# A minibinder against YceD

The target is the large ribosomal RNA subunit accumulation protein YceD from Francisellaceae.

Target sequence: MKGKHSQINYSIYAKQKRELENIQVTIENLSNISVLIANTTHTFSCSFSFFEEKNHACIKYNINGTIKLICQDSLEPFDYPITVTNSIIITEDDRLVQDSLHEPFICESALIDLQDIIKEEILLELPLAPKKDASSCKKTKKHSYYSEQETVTEEKPNPFEILKKLK

Starting binder sequence: QPPFRRMSLRRQVKYLAYEFNSIRRYFLRRRRELENSEEEGGEEREEIEEELEELEEELEELREELEELLREYRERRRQ

This is the structural model for those sequences.
């Protein structure tokens, strides 16, 4: 079943200057954005304010919560605090909004799921090799950034395409 | 759709972070497949071992690039 705020017409909400204050957003599949995230349900306290800038829908928000990450030394879950304040401008192409002070959020649909805003912010906040503090750093072997704890995956990337873009 | 060098910094970071995490997921799946293989020295086993070595090198290179982009992004966001 889709969540409560999974089908928001952001253009309408922006014209109405809607405010969603102190809402709870629950994400059941957060581990899909990274294997470093424990496969559990995560809940975030959020506020979202919708407005317009030059005929673009914008959203200002706060996201607060805790995610469970897998320590790359001990392989045990630990709590990682998330506190994000940001504003985005929704566009199909970030070139259309280069002069905005708000950060581009790419969306090609008329509808947005608030979970996707949260997922993007978490993707950008994650440490690449999360570690619990030094008190648990005694290990059998070193890991660079590759957790041994893994959820089931569905998609396989083309790893060589990234190298072409970095040249 | 646009080429990577034309993306905004936030989009570049998002793209690399997504790709890094996707490649890491694939690497871990293949490593688990190798660990579950019962055959010693089989051809399929050797192919997976070679693939894992190549992927690990690529992941380390990508990690270094992503860390630099993340640092730049986070500094700009704080200003």
């Amino acid at each position: 079943m889709k969540g409560k705020h999974s089908q928001i017409n952001y253009s309408i909400y922006a014209k109405q200057k809607r405010e969603l204050e102190n809402i709870q957003v629950t994400i059941e599949n957060l581990s899909n954005i990274s294997v470093l995230i424990a496969n559990t349900t995560h809940t975030f306290s959020c506020s979202f304010s919708f407005f317009e800038e030059k005929n673009h829908a914008c959203i200002k928000y706060n996201i607060n919560g805790t995610i469970k990450l897998i320590c790359q030394d001990s392989l045990e879950p630990f709590d990682y605090p998330i506190t994000v304040t940001n504003s985005i401008i929704i566009t199909e192409d970030d070139r259309l909004v280069q002069d905005s002070l708000h950060e581009p959020f790419i969306c090609e649909s008329a509808l947005i799921d608030l979970q996707d805003i949260i997922k993007e912010e978490i993707l950008l906040e994650l440490p690449l090799a999360p570690k619990k503090d030094a008190s648990s750093c005694k290990k059998t072997k070193k890991h660079s950034y590759y957790s041994e704890q893994e959820t089931v995956t569905e998609e396989k990337p083309n790893p060589f395409e990234i190298l072409k873009k970095l040249k | 759709q646009p080429p990577f060098r034309r993306m905004s910094l936030r989009r570049q970071v998002k793209y690399l972070a997504y790709e890094f995490n996707s490649i890491r997921r694939y690497f871990l799946r293949r490593r688990r497949e190798l660990e579950n293989s019962e055959e010693e020295g089989g051809e399929e086993r050797e192919e997976i071992e070679e693939e894992l070595e190549e992927l690990e090198e690529e992941l380390e290179e990508l990690r270094e690039e992503l860390e630099e982009l993340l640092r730049e992004y986070r500094e700009r966001r704080r200003q």

Every structure and every change in binding described here is a computed prediction, not a measurement.

## Around target Tyr146

Step 1 evaluates methionine in place of Leu59, in the binder's second helix. This binder is predicted to bind about as strongly as the template, meaning the best design so far, here the starting sequence. Leu59 has no steady target contact, whereas methionine reaches target Tyr145 and Tyr146. The pose shifts, however, and binder Arg10 and Tyr73 lose their polar bonds to target Glu103, which may cancel the gain. The template stands.

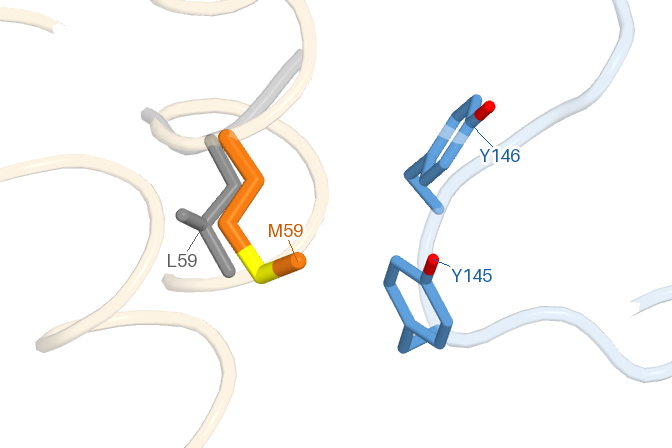
Methionine in place of binder Leu59, near target Tyr145 and Tyr146, with the old side chain gray, the new one orange and target residues blue. Each close-up shows one of several predicted models, with close polar atoms joined by dashes; the text goes by what most predictions agree on, which may be fewer bonds.

In step 2, with isoleucine in place of Leu28 and phenylalanine in place of Leu55, the complex is predicted to hold about as before. On the first helix, isoleucine keeps the contact with target Val35 but gives up Tyr146. On the second, phenylalanine finds target Pro159, where leucine had no steady partner. The pose shifts in what looks like an even trade, and neither mutation is kept.

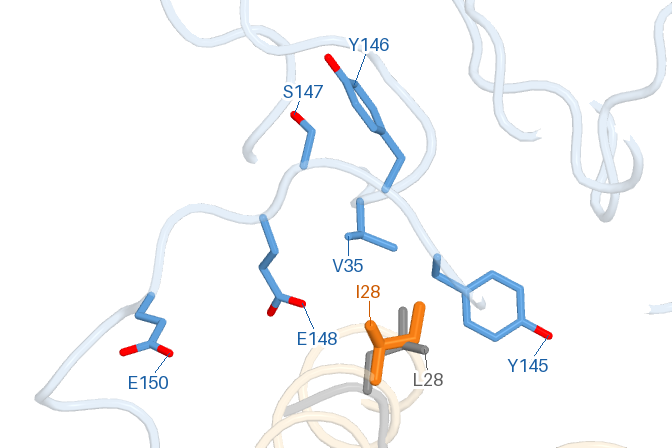
Isoleucine in place of binder Leu28, with target Val35, Tyr145 and Tyr146.

## The acidic patch and the binder's second helix

Step 3 puts leucine in place of Ser8 and phenylalanine in place of Leu70. On this prediction, the pair would make binding far weaker. Ser8, in the binder's N-terminal loop, hydrogen-bonds to target Asp94 through both backbone and side chain, while leucine holds no steady contact. Phenylalanine, on the second helix, keeps target Leu128 and adds Leu124 in a shifted pose. Losing the serine's bonds is a plausible cause, though neither mutation is tested alone. Both are dropped.

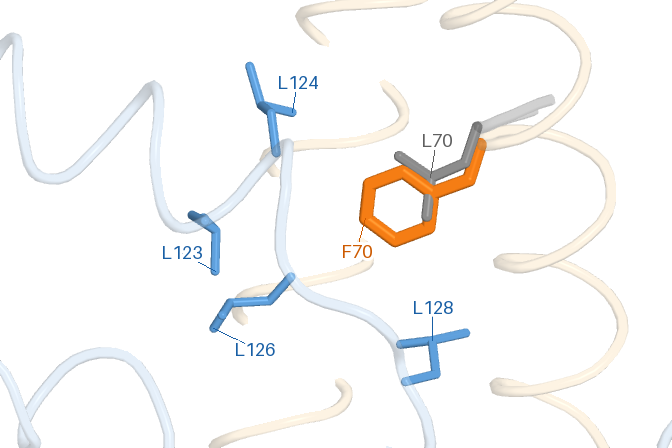
Phenylalanine in place of binder Leu70, with target Leu123, Leu124, Leu126 and Leu128.

The step 4 variant, with leucine in place of Arg10 and glutamine in place of Tyr73, behaves in the prediction as a severely compromised binder. In the template, Arg10 on the first helix forms salt bridges with target Glu103, Glu120 and Glu121, and Tyr73 on the second hydrogen-bonds to that same Glu103. The variant cannot be placed reliably, so its contacts are unknown. Disturbing both partners of this acidic patch probably removes an anchor, and the template stays.

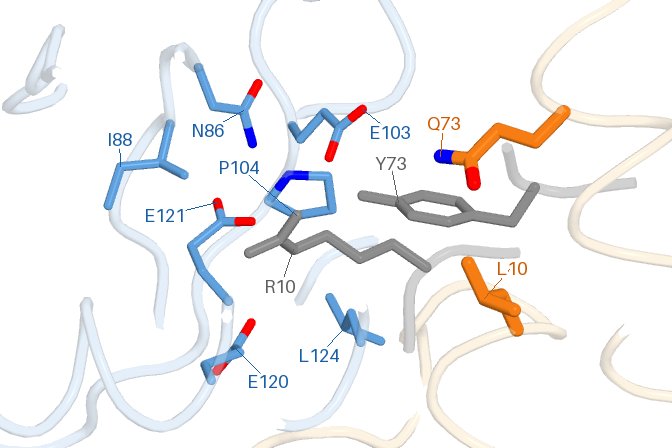
Leucine in place of binder Arg10 and glutamine in place of Tyr73, laid onto the earlier pose beside target Glu103, Glu120, Glu121 and Leu124.

In the step 5 variant, with isoleucine in place of Leu59, the modelled bond with the target is weaker than in the template. Isoleucine gains a contact with target Tyr146, so the contacts do not explain the decline. Its beta-branched side chain may suit the helix less well than leucine or the methionine tolerated earlier. Leu59 remains.

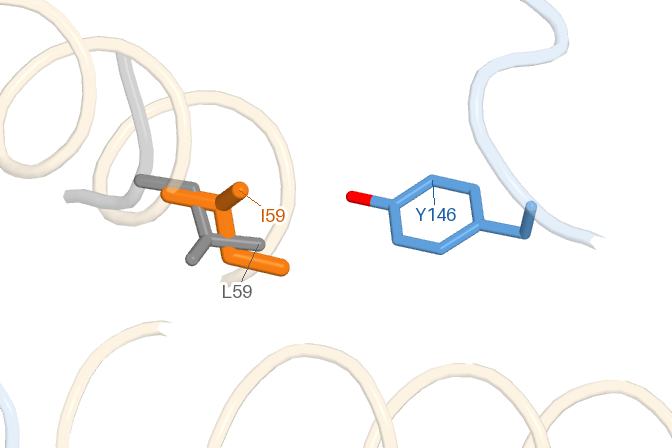
Isoleucine in place of binder Leu59, with target Tyr146.

Step 6 evaluates aspartate in place of Glu60 and serine in place of Leu66, both in the second helix. This binder is predicted to bind far more weakly than the template. Position 60 has no steady target contact before or after, and serine still touches target Leu128. Elsewhere, binder Asn21, Arg24 and Arg25 lose hydrogen bonds to target Ser34, Leu128 and Ser31, respectively. Serine offers less nonpolar surface, and both new residues favor helices less, so either could contribute. Neither is kept.

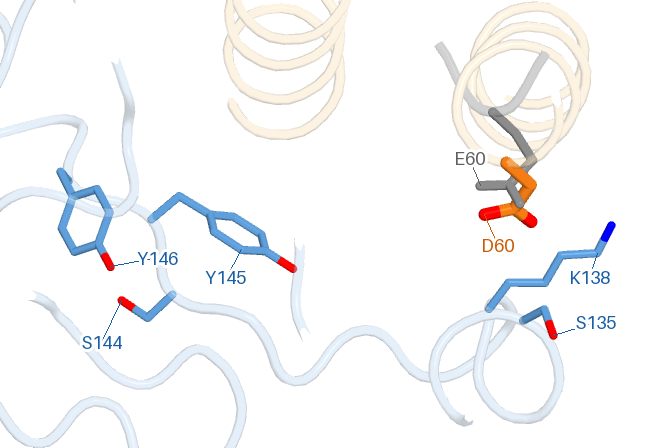
Aspartate in place of binder Glu60, with target Lys138, Tyr145 and Tyr146.

In step 7, owing to leucine in place of Arg10 and lysine in place of Glu58, the modelled complex weakens greatly. The binder takes a different pose, in which leucine touches target Glu103 but cannot replace arginine's salt bridges. Position 58 loses only a glancing contact with target Leu163. Two large declines now share the loss of binder Arg10, which suggests that its charge matters, although neither isolates it. The template is unchanged.

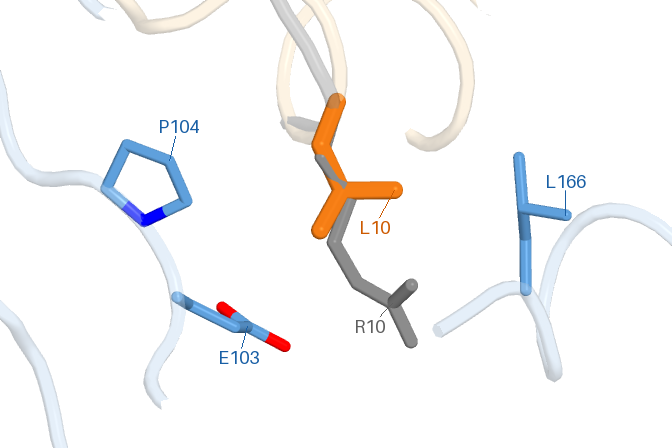
Leucine in place of binder Arg10, with the old binder laid onto the new pose near target Glu103, Pro104 and Leu166.

## The binder's first helix and N-terminal loop

Step 8 puts leucine in place of Lys14, in the first helix. On this prediction, the mutation would make binding stronger. Lysine forms a salt bridge with target Glu120. Leucine gives that up but still rests against Glu120, and it also reaches target Leu123 and Leu124. Binder Arg10 gains a hydrogen bond to the backbone of target Pro104. Covering the target's two leucines seems to be worth more than the lost charge pair, and this variant becomes the template.

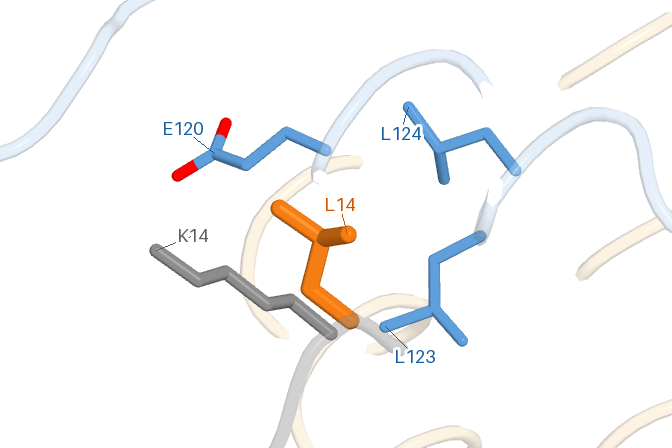
Leucine in place of binder Lys14, with target Glu120, Leu123 and Leu124.

The step 9 variant, with asparagine in place of Leu16, is predicted to behave as a compromised binder. Leucine lies against target Leu166, and the polar asparagine loses that contact. Farther along the first helix, Glu19 and Ile23 let go of target Ile162 and Leu163, respectively. Leu16 probably helps hold the nonpolar face of the target's C-terminal helix, and it stays.

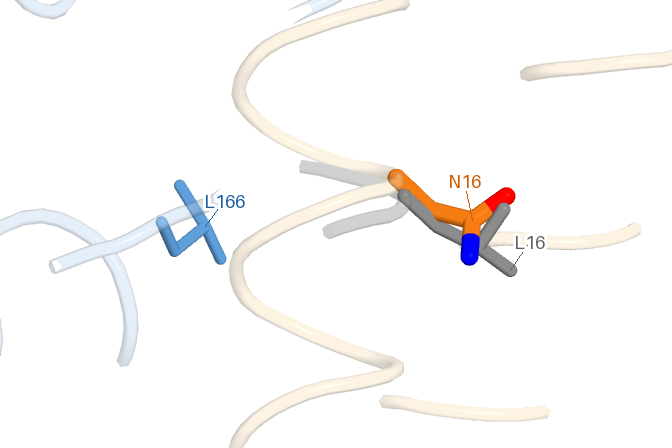
Asparagine in place of binder Leu16, with target Leu166.

In the step 10 variant, with isoleucine in place of Pro2, the computed bond with the target is about as strong as in the template. Proline, near the tip of the binder's loop, only grazes target Arg95, and isoleucine merely brushes target Asp93, Asp94 and Arg95. This charged stretch seems to offer a hydrophobic side chain little. The mutation is not kept.

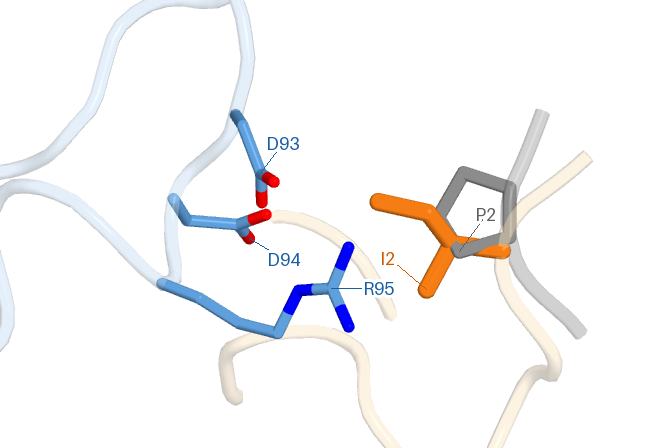
Isoleucine in place of binder Pro2, with target Asp93, Asp94 and Arg95.

Step 11 evaluates arginine in place of Glu19 and isoleucine in place of Arg25, both in the first helix. This binder is expected to bind more weakly than the template. Position 19 exchanges packing against target Ile162 for a faint touch on Leu163, and binder Leu16 and Ile23 lose contacts with the same target helix. Isoleucine keeps target Val35 but cannot make arginine's hydrogen bonds to the backbone of target Ser31 and Asn32. Either set of losses could be responsible, and both mutations are dropped.

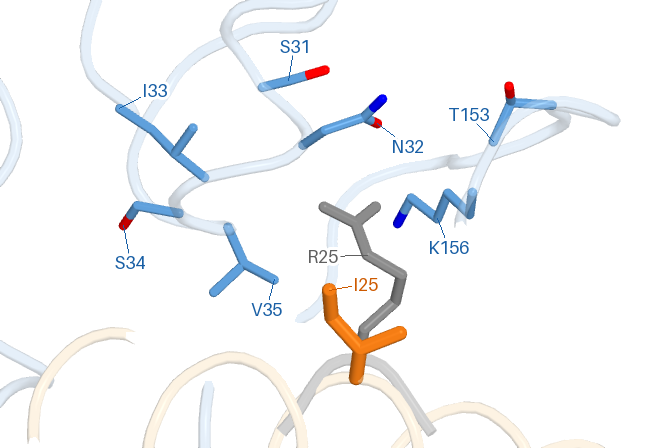
Isoleucine in place of binder Arg25, with target Ser31, Asn32 and Val35.

In step 12, owing to arginine in place of both Tyr18 and Phe20, the modelled complex strengthens. Tyr18 hardly reaches target Leu123, whereas Arg18 lies against it and forms a salt bridge with target Glu120, the former partner of binder Lys14. Arg20 keeps only a trace of phenylalanine's contact with target Leu128. Binder Asn21 trades its hydrogen bond to target Ser34 for bonds to the backbone of target Asn32 and Val35. The new salt bridge is an appealing explanation, but the two mutations are not separated. Both enter the template.

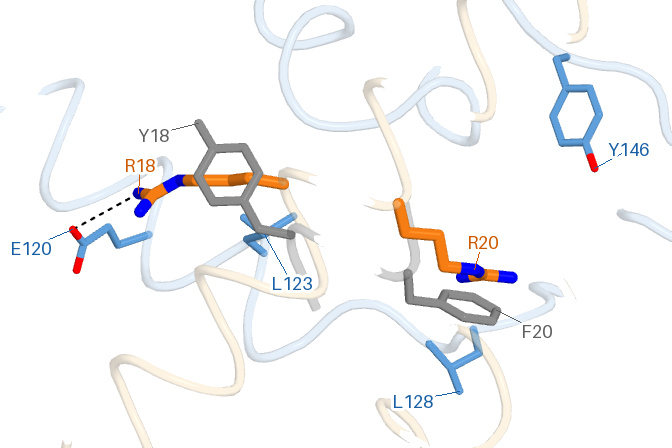
Arginine in place of binder Tyr18 and Phe20, with target Glu120, Leu123, Leu128 and Tyr146.

## The rim and center of the interface

Step 13 puts leucine in place of Arg31 and glutamine in place of Glu60. On this prediction, the pair would leave binding about the same. Position 31, on the first helix, loses a marginal contact with target Tyr146, and position 60, on the second, still has no steady partner. Both appear peripheral, and the template stands.

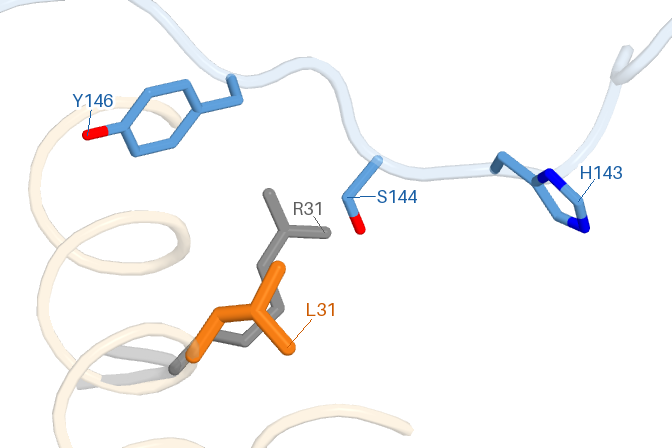
Leucine in place of binder Arg31, with target His143, Ser144 and Tyr146.

The step 14 variant, with tyrosine in place of Arg5 and threonine in place of Val13, behaves in the prediction much like the template. The loop position loses a faint contact with target Lys167. Threonine, similar in shape to valine, preserves the first helix's packing against target Leu124. Binder Arg10 loses its bonds to target Glu103 and Pro104, so it apparently does not need every partner. Neither mutation is carried forward.

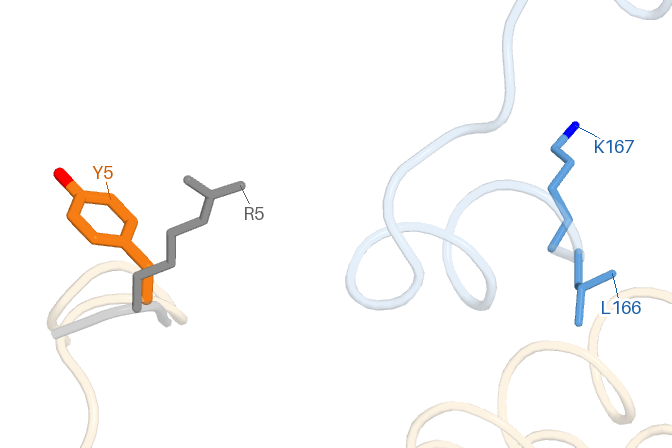
Tyrosine in place of binder Arg5, with target Leu166 and Lys167.

In the step 15 variant, with leucine in place of Arg11 and tryptophan in place of Leu70, the predicted bond with the target is weaker than in the template. Tryptophan keeps target Leu128, adds packing against Leu126 and Pro127, and hydrogen-bonds to the target backbone. Leucine, on the first helix, keeps target Ile106 but loses the salt bridge to Asp94, and binder Ser8 also loses a hydrogen bond to that aspartate. As in step 3, a looser hold on target Asp94 accompanies a bulkier position 70, and either may be the cost. Both mutations are dropped.

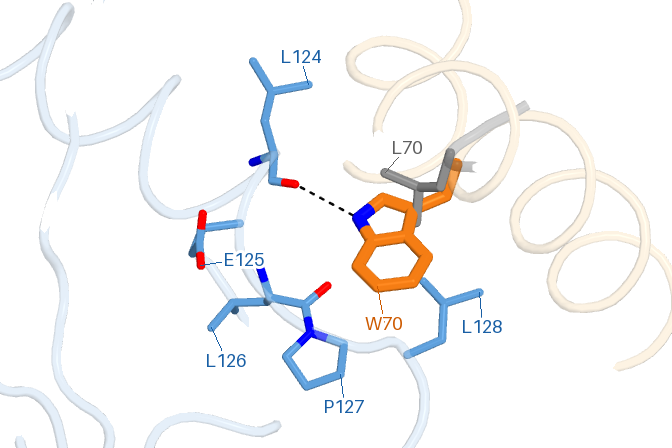
Tryptophan in place of binder Leu70, with target Leu124, Leu126, Pro127 and Leu128.

Step 16 evaluates aspartate in place of Glu35, late in the first helix. This binder is predicted to bind about as strongly as the template. Neither side chain has a steady target contact and the charge is conserved, which probably explains the indifference. Glu35 stays.

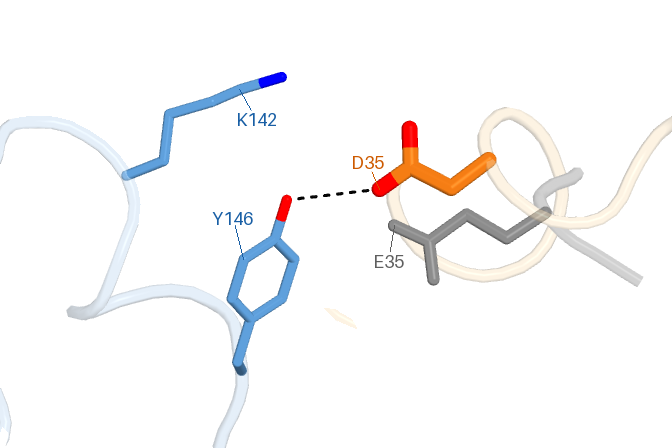
Aspartate in place of binder Glu35, with target Lys142 and Tyr146.

In step 17, owing to histidine in place of Leu14 and asparagine in place of Tyr26, the modelled complex weakens sharply. In the template's first helix, Leu14 covers target Glu120, Leu123 and Leu124, while Tyr26 rests on target Lys156 and Pro157. No trustworthy pose emerges for the variant. More polar side chains may undo the packing at either site, and neither mutation is kept.

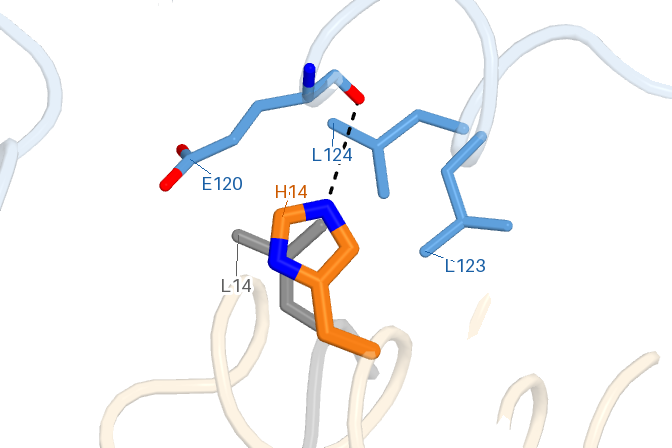
Histidine in place of binder Leu14, with target Glu120, Leu123 and Leu124.

## The interface as a whole

The best design overall is the template from step 12, with leucine in place of Lys14 and arginine in place of Tyr18 and Phe20. It is predicted to bind more strongly than the starting binder, and its interface is modelled with confidence.

Final binder sequence: QPPFRRMSLRRQVLYLARERNSIRRYFLRRRRELENSEEEGGEEREEIEEELEELEEELEELREELEELLREYRERRRQ

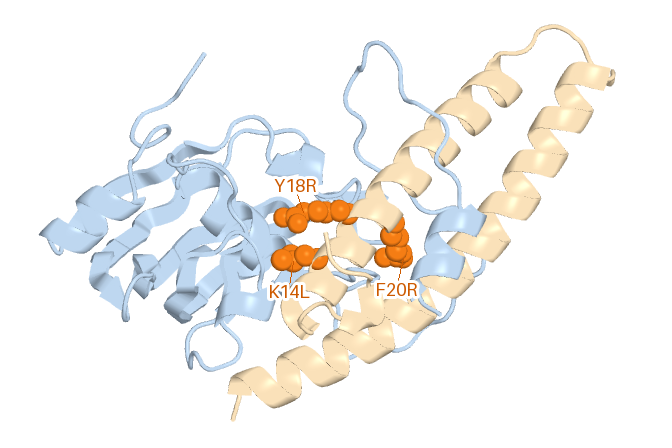
The whole final complex, with the target pale blue, the binder pale orange and the side chains that differ from the start as orange spheres.

The predictions favor a binder that pairs with this target's acidic residues while covering the leucines beside them. Binder Arg10 meets target Glu103, Glu120 and Glu121, supported by binder Arg18, Tyr73 and Arg77, while binder Ser8 and Arg11 hold target Asp94. Single mutations give the clearest support for leucine at binder position 14, against target Leu123 and Leu124, and at position 16, against target Leu166. The favored design also keeps binder Leu66 and Leu70 on target Leu128, and uses binder Asn21, Arg25 and Arg74 to hydrogen-bond to the target backbone.

The predictions disfavor nonpolar replacements for binder Ser8, Arg10, Arg11 and Arg25, polar replacements for Leu14, Leu16, Tyr26 and Leu66, and aromatic residues at position 70, although all of these except Leu16 rest on paired mutations. Isoleucine at position 59 is disfavored on its own. The changes tried at binder positions 2, 5, 31 and 35 make little predicted difference, and added contacts alone are no assurance of stronger predicted binding.